RsfS is a bacterial ribosomal silencing factor, a protein that keeps the two ribosomal subunits from joining. The site considered here spans an exposed face of its β-sheet, a neighbouring helix and several loops.

Target sequence: MRRNSSSRRKPEKHLTPSPASSLSLARELAHLLEEKKARRMRLLDIGAHCSYTDFVLLASAGNERHARALAEHLIESMREKKRRPLGVEGVDAGQWVLLDFGDAVVHILQEPVRELYDLDHLWPDTVEHPVGEDA

The starting design was a helical minibinder of 83 residues: MTEIERLELRAKGYAEEIAEQEKGRRRTNKAIAEVEEEGGEDAPEILKALRALKEKQFEEYKETVFKYFQTPKELAEARRRAQ

Folding the sequences together gives this model.
Amino acid sequence: MRRNSSSRRKPEKHLTPSPASSLSLARELAHLLEEKKARRMRLLDIGAHCSYTDFVLLASAGNERHARALAEHLIESMREKKRRPLGVEGVDAGQWVLLDFGDAVVHILQEPVRELYDLDHLWPDTVEHPVGEDA
Amino acid sequence: MTEIERLELRAKGYAEEIAEQEKGRRRTNKAIAEVEEEGGEDAPEILKALRALKEKQFEEYKETVFKYFQTPKELAEARRRAQ
């Protein structure tokens, strides 16, 4: 029997909690980021308002090399678990890295870029799950 | 129409545009992966075009976020004022 995590489309008109499997994925990604010292992590449950993913995980990197190292750690660690990302953007520049794991999307940004784009406020009215030191 | 209702419409339009851009990026990344796996004589040229598209798509996504970055913040503030 095939797992259907990739076939799940979030209802746009319903305030339905995101699946536990998606939350587990997002928390696993957050733990990996914490292992490599990502800062200001936020885990946003956006599935009720979004058709492409269930969770957004935001994190800050200290510089471009740190952003690349964080991205590489996620990619390598999740590959070992047979969970390759659907896409990765921005790794070379290391200013804003986007890793699309399907049910969770990870954004790693240097702090000035994070403030300039104000990505933290892109998704209003979302449930935030504790991660990192506040978990 | 109230301030909150106006801001909610803007936020919805913004979210829908982002969602479409994310779907487009997924299609482009899937195409890249398929060409990389299949290979072939034309793969280098096809990949060059797809990677250029991928870069353009991410730049457009960042521009969309920049253009609309104040709306969710304004909405949160308006809701606090209405309490």

On the target's sheet, nonpolar Leu86, Trp96 and Leu98 lay beside acidic Glu89 and Asp100, while its helix presented Leu116 and Tyr117. All structures and binding effects described here were computed, and none was measured. Each mutant was made from the running best, initially the starting design, and compared with it.

## Mutant 1: positions 58 and 66

Two mutations altered the binder's second helix: phenylalanine 58 to asparagine and phenylalanine 66 to histidine. Phe58 had covered target Glu89, Gly90, Trp96 and Leu98, and Phe66 had rested on Leu116 and Tyr117. The mutant was predicted to bind far worse and could not be placed reliably on the target. Polar replacements probably sacrificed hydrophobic packing, although their separate effects were unknown.

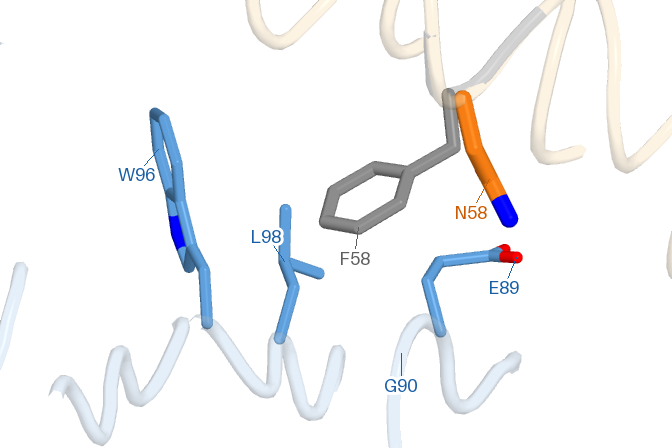
Phenylalanine 58 (gray) to asparagine (orange), overlaid on the earlier pose, with target Glu89, Gly90, Trp96 and Leu98 in blue. These views use one predicted model apiece and draw its polar contacts as dashes; a bond that most other predictions lack is treated as absent in the text.

## Mutant 2: positions 25 and 66

Arginine 25 to proline was combined with phenylalanine 66 to arginine. Arg25 had touched target Glu89, and Phe66 target Leu116 and Tyr117. The pair was predicted to impair binding severely, leaving no dependable model of the complex. Proline may have disrupted the first helix, and arginine may have suited the nonpolar patch poorly.

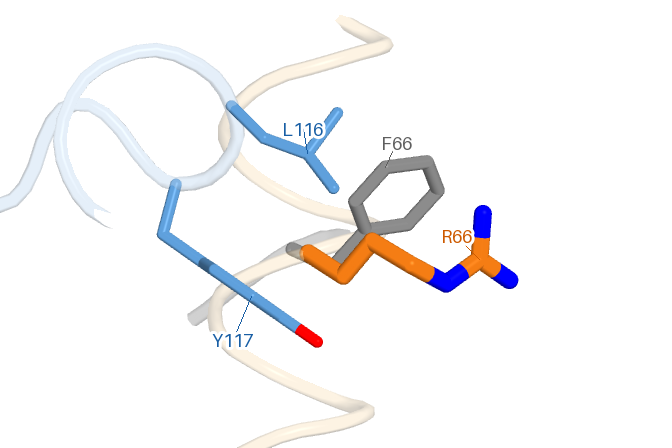
Phenylalanine 66 to arginine, with target Leu116 and Tyr117.

## Mutant 3: positions 18 and 25

Isoleucine 18 to valine and arginine 25 to lysine changed residues that had, respectively, grazed target Tyr52 and leaned on Glu89. Predicted binding stayed about the same, and neither was kept. Val18 met target Leu122 and Lys25 still reached Glu89, consistent with conservative changes in chemistry.

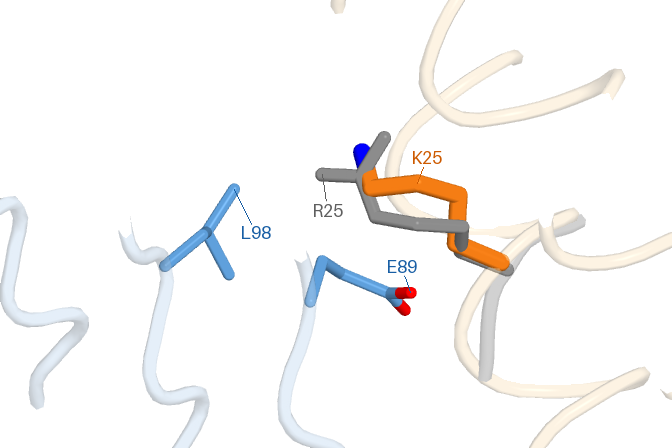
Arginine 25 to lysine, with target Glu89 and Leu98.

## Mutant 4: position 29

Asparagine 29 to phenylalanine replaced a first-helix residue that had lain against target Gly87 and hydrogen-bonded to Glu89. This mutant was predicted to bind better and became the running best.

The ring spread across target Leu86, Gly87, Glu89, Leu98 and Asp100. Glycine has no side chain, so it probably left a hollow that the ring could fill. The binder also shifted: its Arg25 moved from target Glu89 to Leu98, and its Phe69 left target Tyr117.

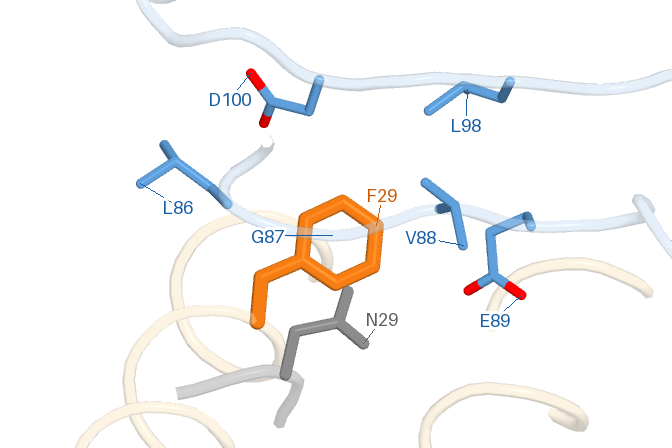
Asparagine 29 to phenylalanine, with target Leu86, Gly87, Glu89, Leu98 and Asp100.

## Mutant 5: positions 26 and 72

Next came arginine 26 to histidine and proline 72 to arginine. Arg26 had contacted target Tyr52 and Leu86, formed a salt bridge with Asp100 and hydrogen-bonded to the backbone of Tyr52 and Gly102. Pro72 had no consistent partner. Together the mutations were predicted to stabilize the complex, and both were carried forward.

His26 lay against target Tyr52 and hydrogen-bonded to Asp100, while Arg72 only brushed target His121. These contacts did not readily explain the gain or show which mutation supplied it.

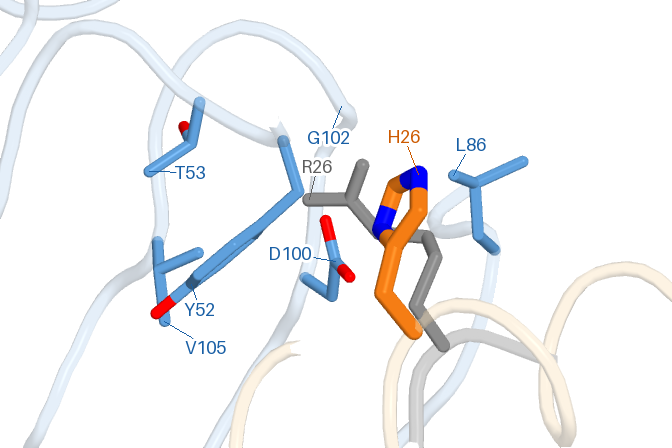
Arginine 26 to histidine, with target Tyr52, Leu86, Asp100 and Gly102.

## Mutant 6: position 65

Valine 65 to isoleucine enlarged a residue nestled among target Trp96, Tyr117 and Leu122. Predicted binding was essentially unchanged, so valine stayed. Isoleucine met the same partners, suggesting that the extra carbon fitted but added little.

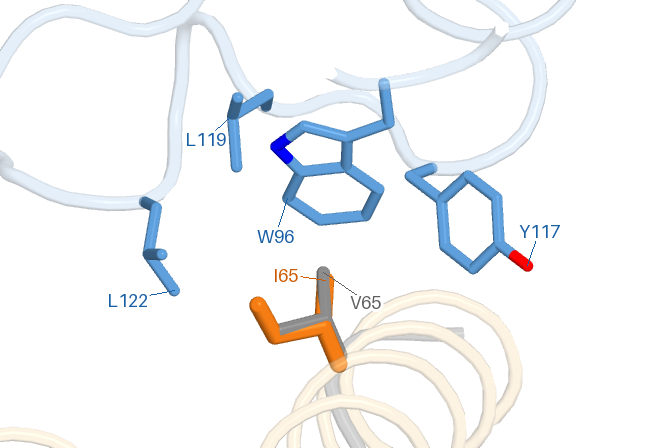
Valine 65 to isoleucine, with target Trp96, Tyr117 and Leu122.

## Mutant 7: position 25

Arginine 25 to aspartate reversed the charge of a side chain resting on target Leu98. The mutation was predicted to destabilize the complex greatly. Asp25 found no lasting partner, and binder Lys54 lost its bonds to target Val88 and Glu89, despite some added packing elsewhere. A short acid probably could not reach Leu98 and was unfavorable near the acidic sheet.

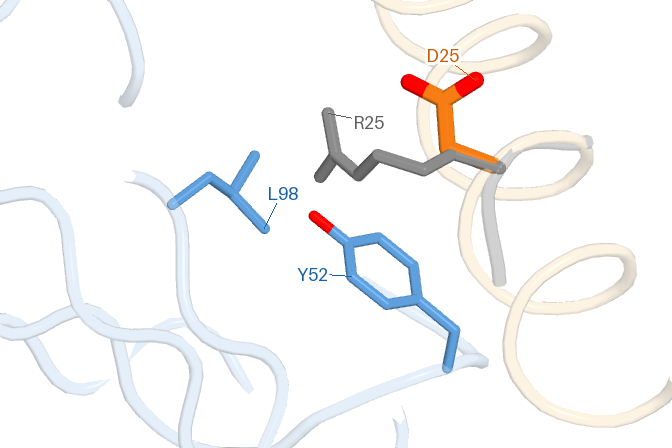
Arginine 25 to aspartate, with target Tyr52 and Leu98.

## Mutant 8: positions 29 and 61

Phenylalanine 29 to arginine accompanied tyrosine 61 to phenylalanine. Phe29 had covered the sheet around target Gly87, and Tyr61 had touched target Trp96. The mutant was predicted to bind much worse.

Phe61 retained its contact. Arg29 formed salt bridges with target Glu89 and Asp100, and binder Arg25 also paired with Glu89. However, neither arginine covered target Leu98, and binder Lys54 lost its salt bridge. The new charge pairs apparently could not offset these losses.

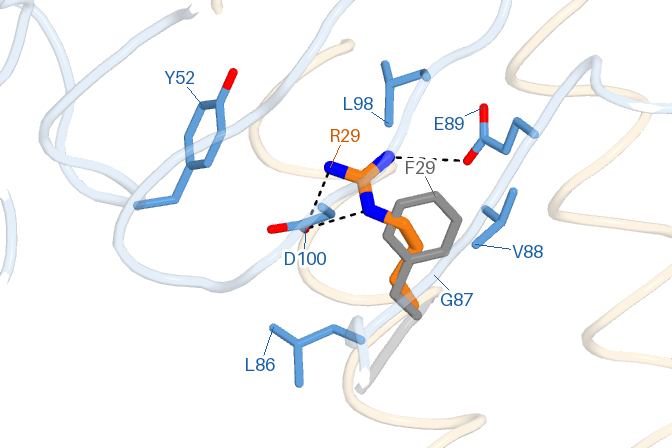
Phenylalanine 29 to arginine, with target Gly87, Glu89, Leu98 and Asp100.

## Mutant 9: positions 29 and 66

Phenylalanine 29 to leucine and phenylalanine 66 to valine replaced rings lying on the target's sheet and helix, respectively. They were predicted to impair binding heavily. Leu29 fell short of target Glu89 and Leu98, and Val66 missed target Leu116. Reduced coverage at either or both sites probably outweighed a new salt bridge from binder Arg25 to target Asp100.

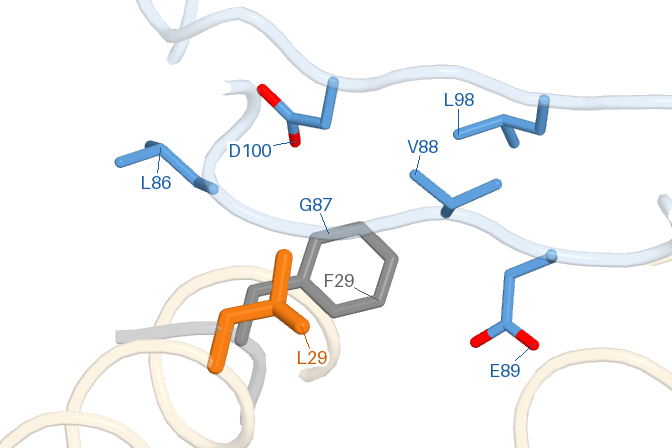
Phenylalanine 29 to leucine, with target Leu86, Gly87, Glu89 and Leu98.

## Mutant 10: position 18

Isoleucine 18 to phenylalanine altered a residue that by now rested on target Leu122. The mutant was predicted to bind worse. Phe18 touched the same leucine, so the contacts left the loss unexplained, though the bulkier ring may have fitted awkwardly.

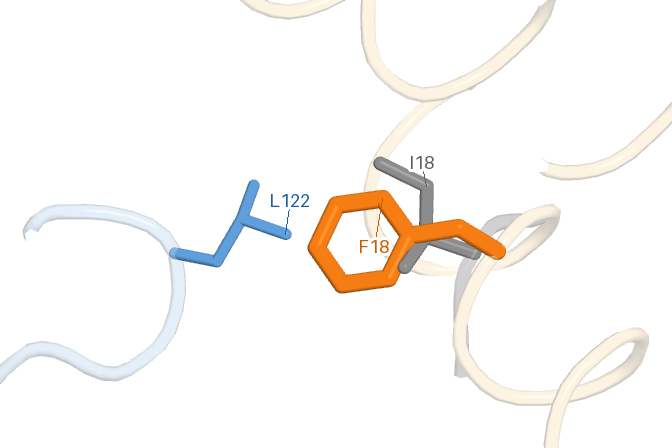
Isoleucine 18 to phenylalanine, with target Leu122.

## Mutant 11: position 9

Leucine 9 to alanine trimmed a residue without a regular target partner. The prediction was neutral, and leucine was retained. Binder Phe69 picked up target Leu116, but Ala9 remained outside the interface, which probably explained the tolerance.

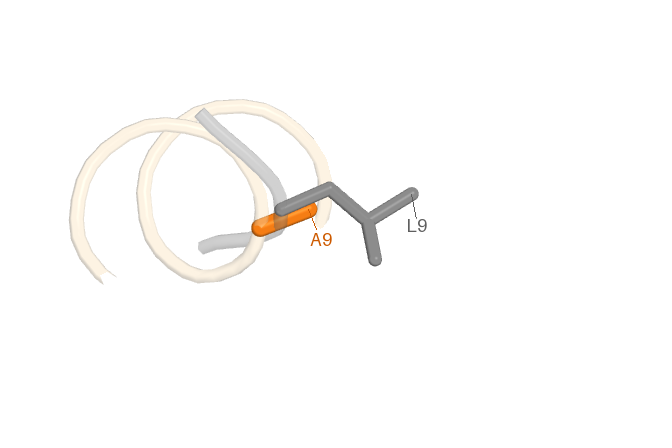
Leucine 9 to alanine, with no target residue near enough to draw.

## Mutant 12: positions 69 and 72

Phenylalanine 69 to tyrosine was paired with arginine 72 to lysine. Phe69 had contacted target Asp118, and Arg72 had skimmed target His121. Predicted binding hardly moved, and the running best stood. Tyr69 reached target Leu116, Tyr117 and Asp118, while Lys72 held no contact; touching more residues did not evidently help.

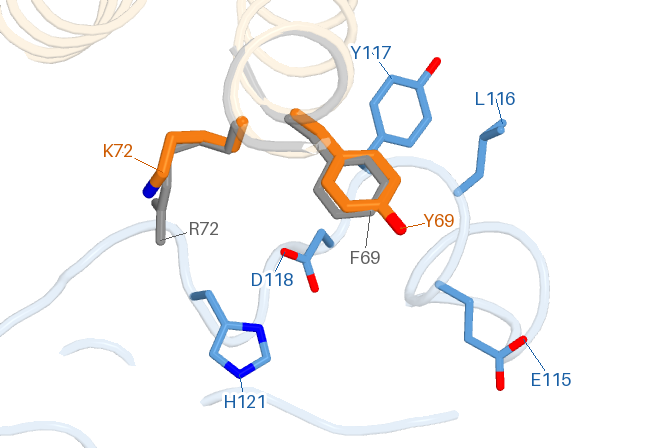
Phenylalanine 69 to tyrosine and arginine 72 to lysine, with target Leu116, Tyr117, Asp118 and His121.

## Mutant 13: positions 29 and 68

Phenylalanine 29 to tyrosine and tyrosine 68 to leucine changed the rings over target Gly87 and Leu122, respectively. The mutant was predicted to bind about equally well and was set aside. Tyr29 lost target Leu98 but hydrogen-bonded to Glu89, and Leu68 only grazed Leu122. Keeping an aromatic ring at 29 plausibly preserved most of the fit.

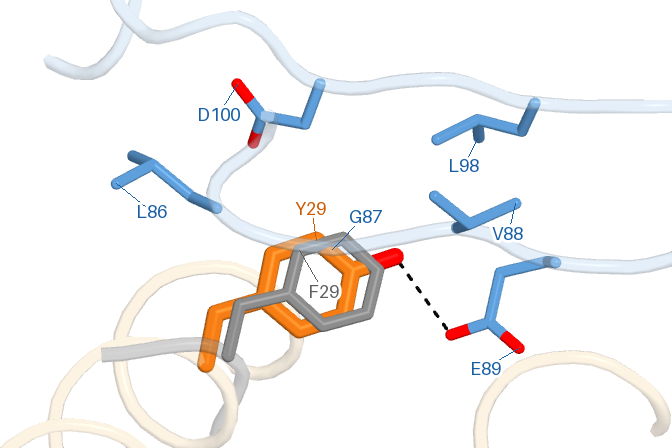
Phenylalanine 29 to tyrosine, with target Leu86, Gly87, Glu89 and Leu98.

## Mutant 14: position 66

Phenylalanine 66 to methionine exchanged the ring on target Leu116 and Tyr117 for a flexible chain. Predicted stability was much the same, and phenylalanine stayed. Methionine kept both partners, suggesting that nonpolar reach mattered more here than aromaticity.

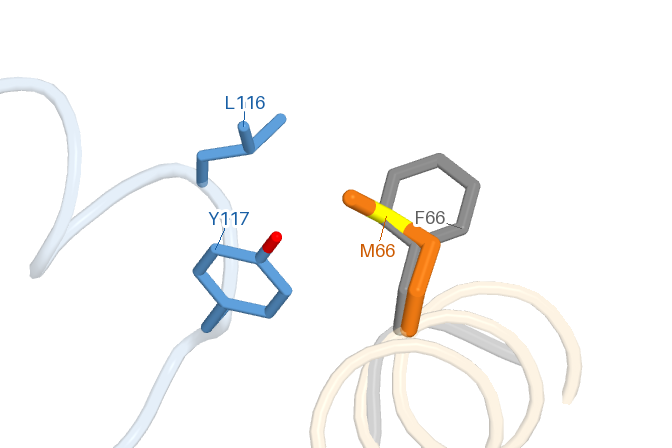
Phenylalanine 66 to methionine, with target Leu116 and Tyr117.

## Mutant 15: positions 54 and 62

Lysine 54 to glutamate came with lysine 62 to arginine. Lys54 had made a salt bridge with target Glu89 and a hydrogen bond to the Val88 backbone, while Lys62 had lain along target Trp96 and Tyr117. The pair was predicted to destabilize the complex. Arg62 kept its partners, whereas Glu54 lost both bonds and sat beside Glu89, making the charge reversal the likelier cause.

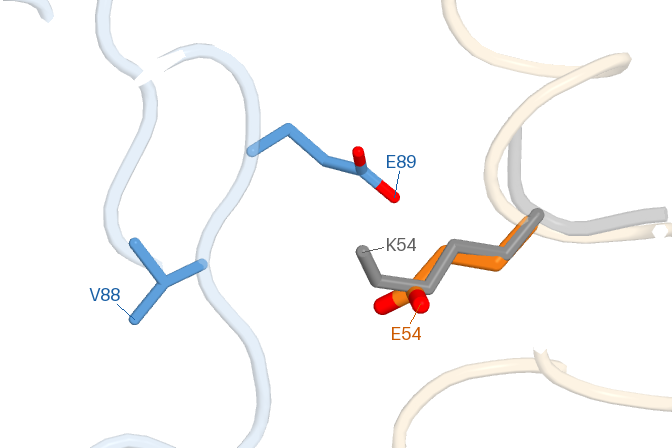
Lysine 54 to glutamate, with target Val88 and Glu89.

## Mutant 16: position 72

Arginine 72 to lysine, now alone, changed a residue in marginal contact with target His121. It left predicted binding about level and was not adopted. Lys72 had no steady partner, implying that the contact had contributed little.

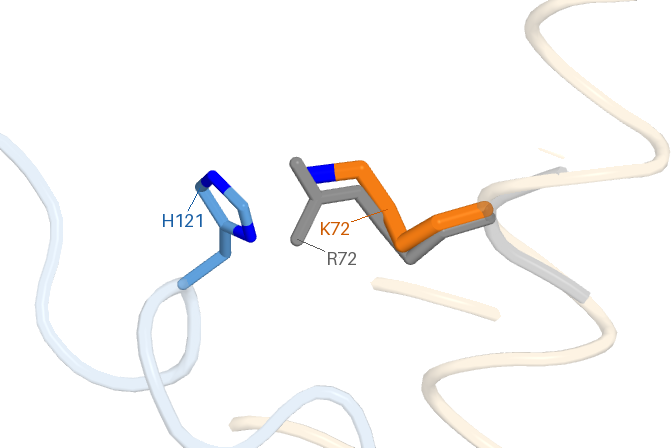
Arginine 72 to lysine, with target His121.

## Mutant 17: positions 33 and 69

Alanine 33 to arginine was combined with phenylalanine 69 to alanine. Ala33 had lacked a lasting contact, and Phe69 had leaned on target Asp118. The mutations were predicted to improve binding, giving a new running best.

Arg33 lay against target Arg84 and Leu86 and hydrogen-bonded to the backbone of Arg84 and Pro85, despite the nearby positive charge. Ala69 touched target Tyr117. Salt bridges also appeared from binder Glu36 to target Arg84 and from binder Arg72 to target Asp118. The long arginine may have extended the interface, and the small alanine may have allowed a closer approach, but neither was tested alone.

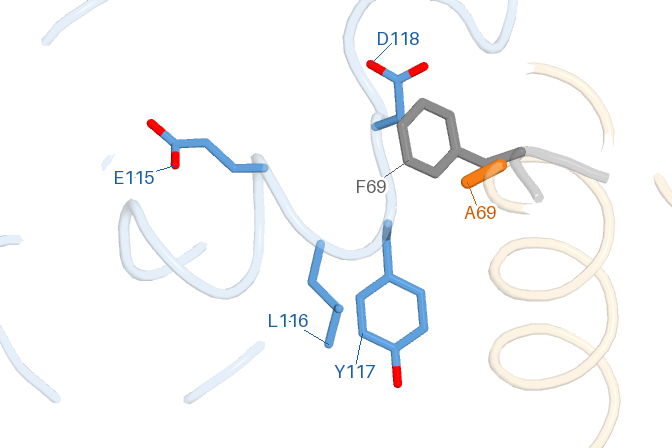
Phenylalanine 69 to alanine, with target Leu116, Tyr117 and Asp118.

## Mutant 18: positions 18 and 58

Isoleucine 18 to lysine accompanied phenylalanine 58 to tyrosine. Ile18 had touched target Leu122, and Phe58 target Glu89, Trp96 and Leu98. No appreciable change in binding was predicted, and neither was kept. Lys18 and Tyr58 hydrogen-bonded to the target backbone at Leu122 and Trp96, respectively, but Tyr58 left Leu98. Polar gains may have balanced nonpolar losses.

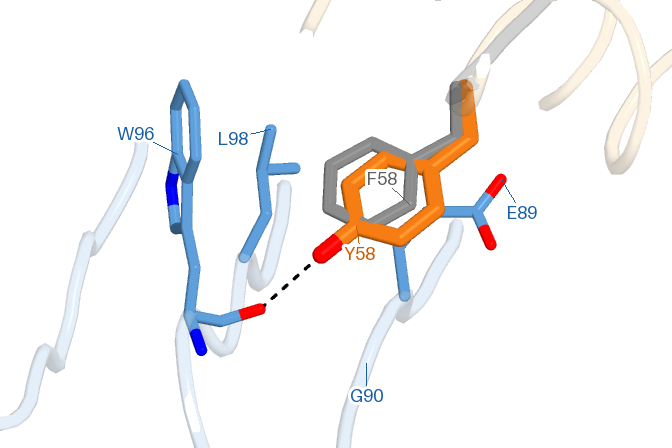
Phenylalanine 58 to tyrosine, with target Glu89, Gly90, Trp96 and Leu98.

## What the predictions favored

The overall best was mutant 17, predicted to bind far better than the starting design. It carried asparagine 29 to phenylalanine, arginine 26 to histidine, proline 72 to arginine, alanine 33 to arginine and phenylalanine 69 to alanine.

Final sequence: MTEIERLELRAKGYAEEIAEQEKGRHRTFKAIREVEEEGGEDAPEILKALRALKEKQFEEYKETVFKYAQTRKELAEARRRAQ

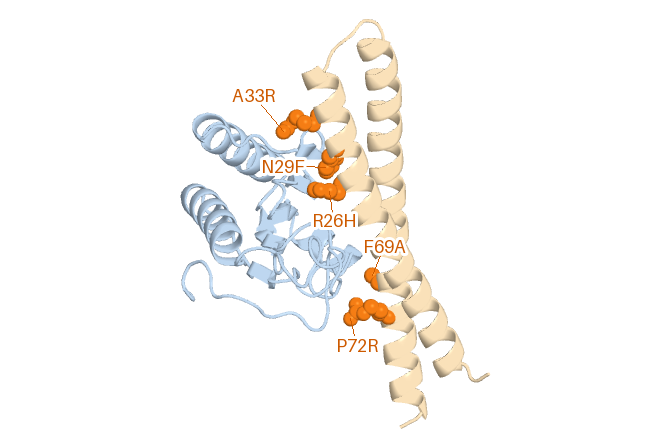
The final complex, with the target pale blue, the binder pale orange and side chains that differ from the start as orange spheres.

The predictions favored broad nonpolar coverage of RsfS. The clearest gain came from an aromatic ring at binder position 29, over target Gly87. The models also supported a ring at 58 beside target Trp96, valine or isoleucine at 65, and a large nonpolar residue at 66 spanning target Leu116 and Tyr117.

Around this core, they favored positive side chains at binder positions 25 and 54, near the acidic sheet. Binder His26 with Arg72, and Arg33 with Ala69, were favored as pairs, with polar links reaching target Asp100, Asp118 and the Arg84 loop. The predictions argued against acids at 25 or 54, phenylalanine at 18, proline within the first helix, and small, charged or polar nonaromatic replacements for the core rings, although most of these were tested only alongside another mutation.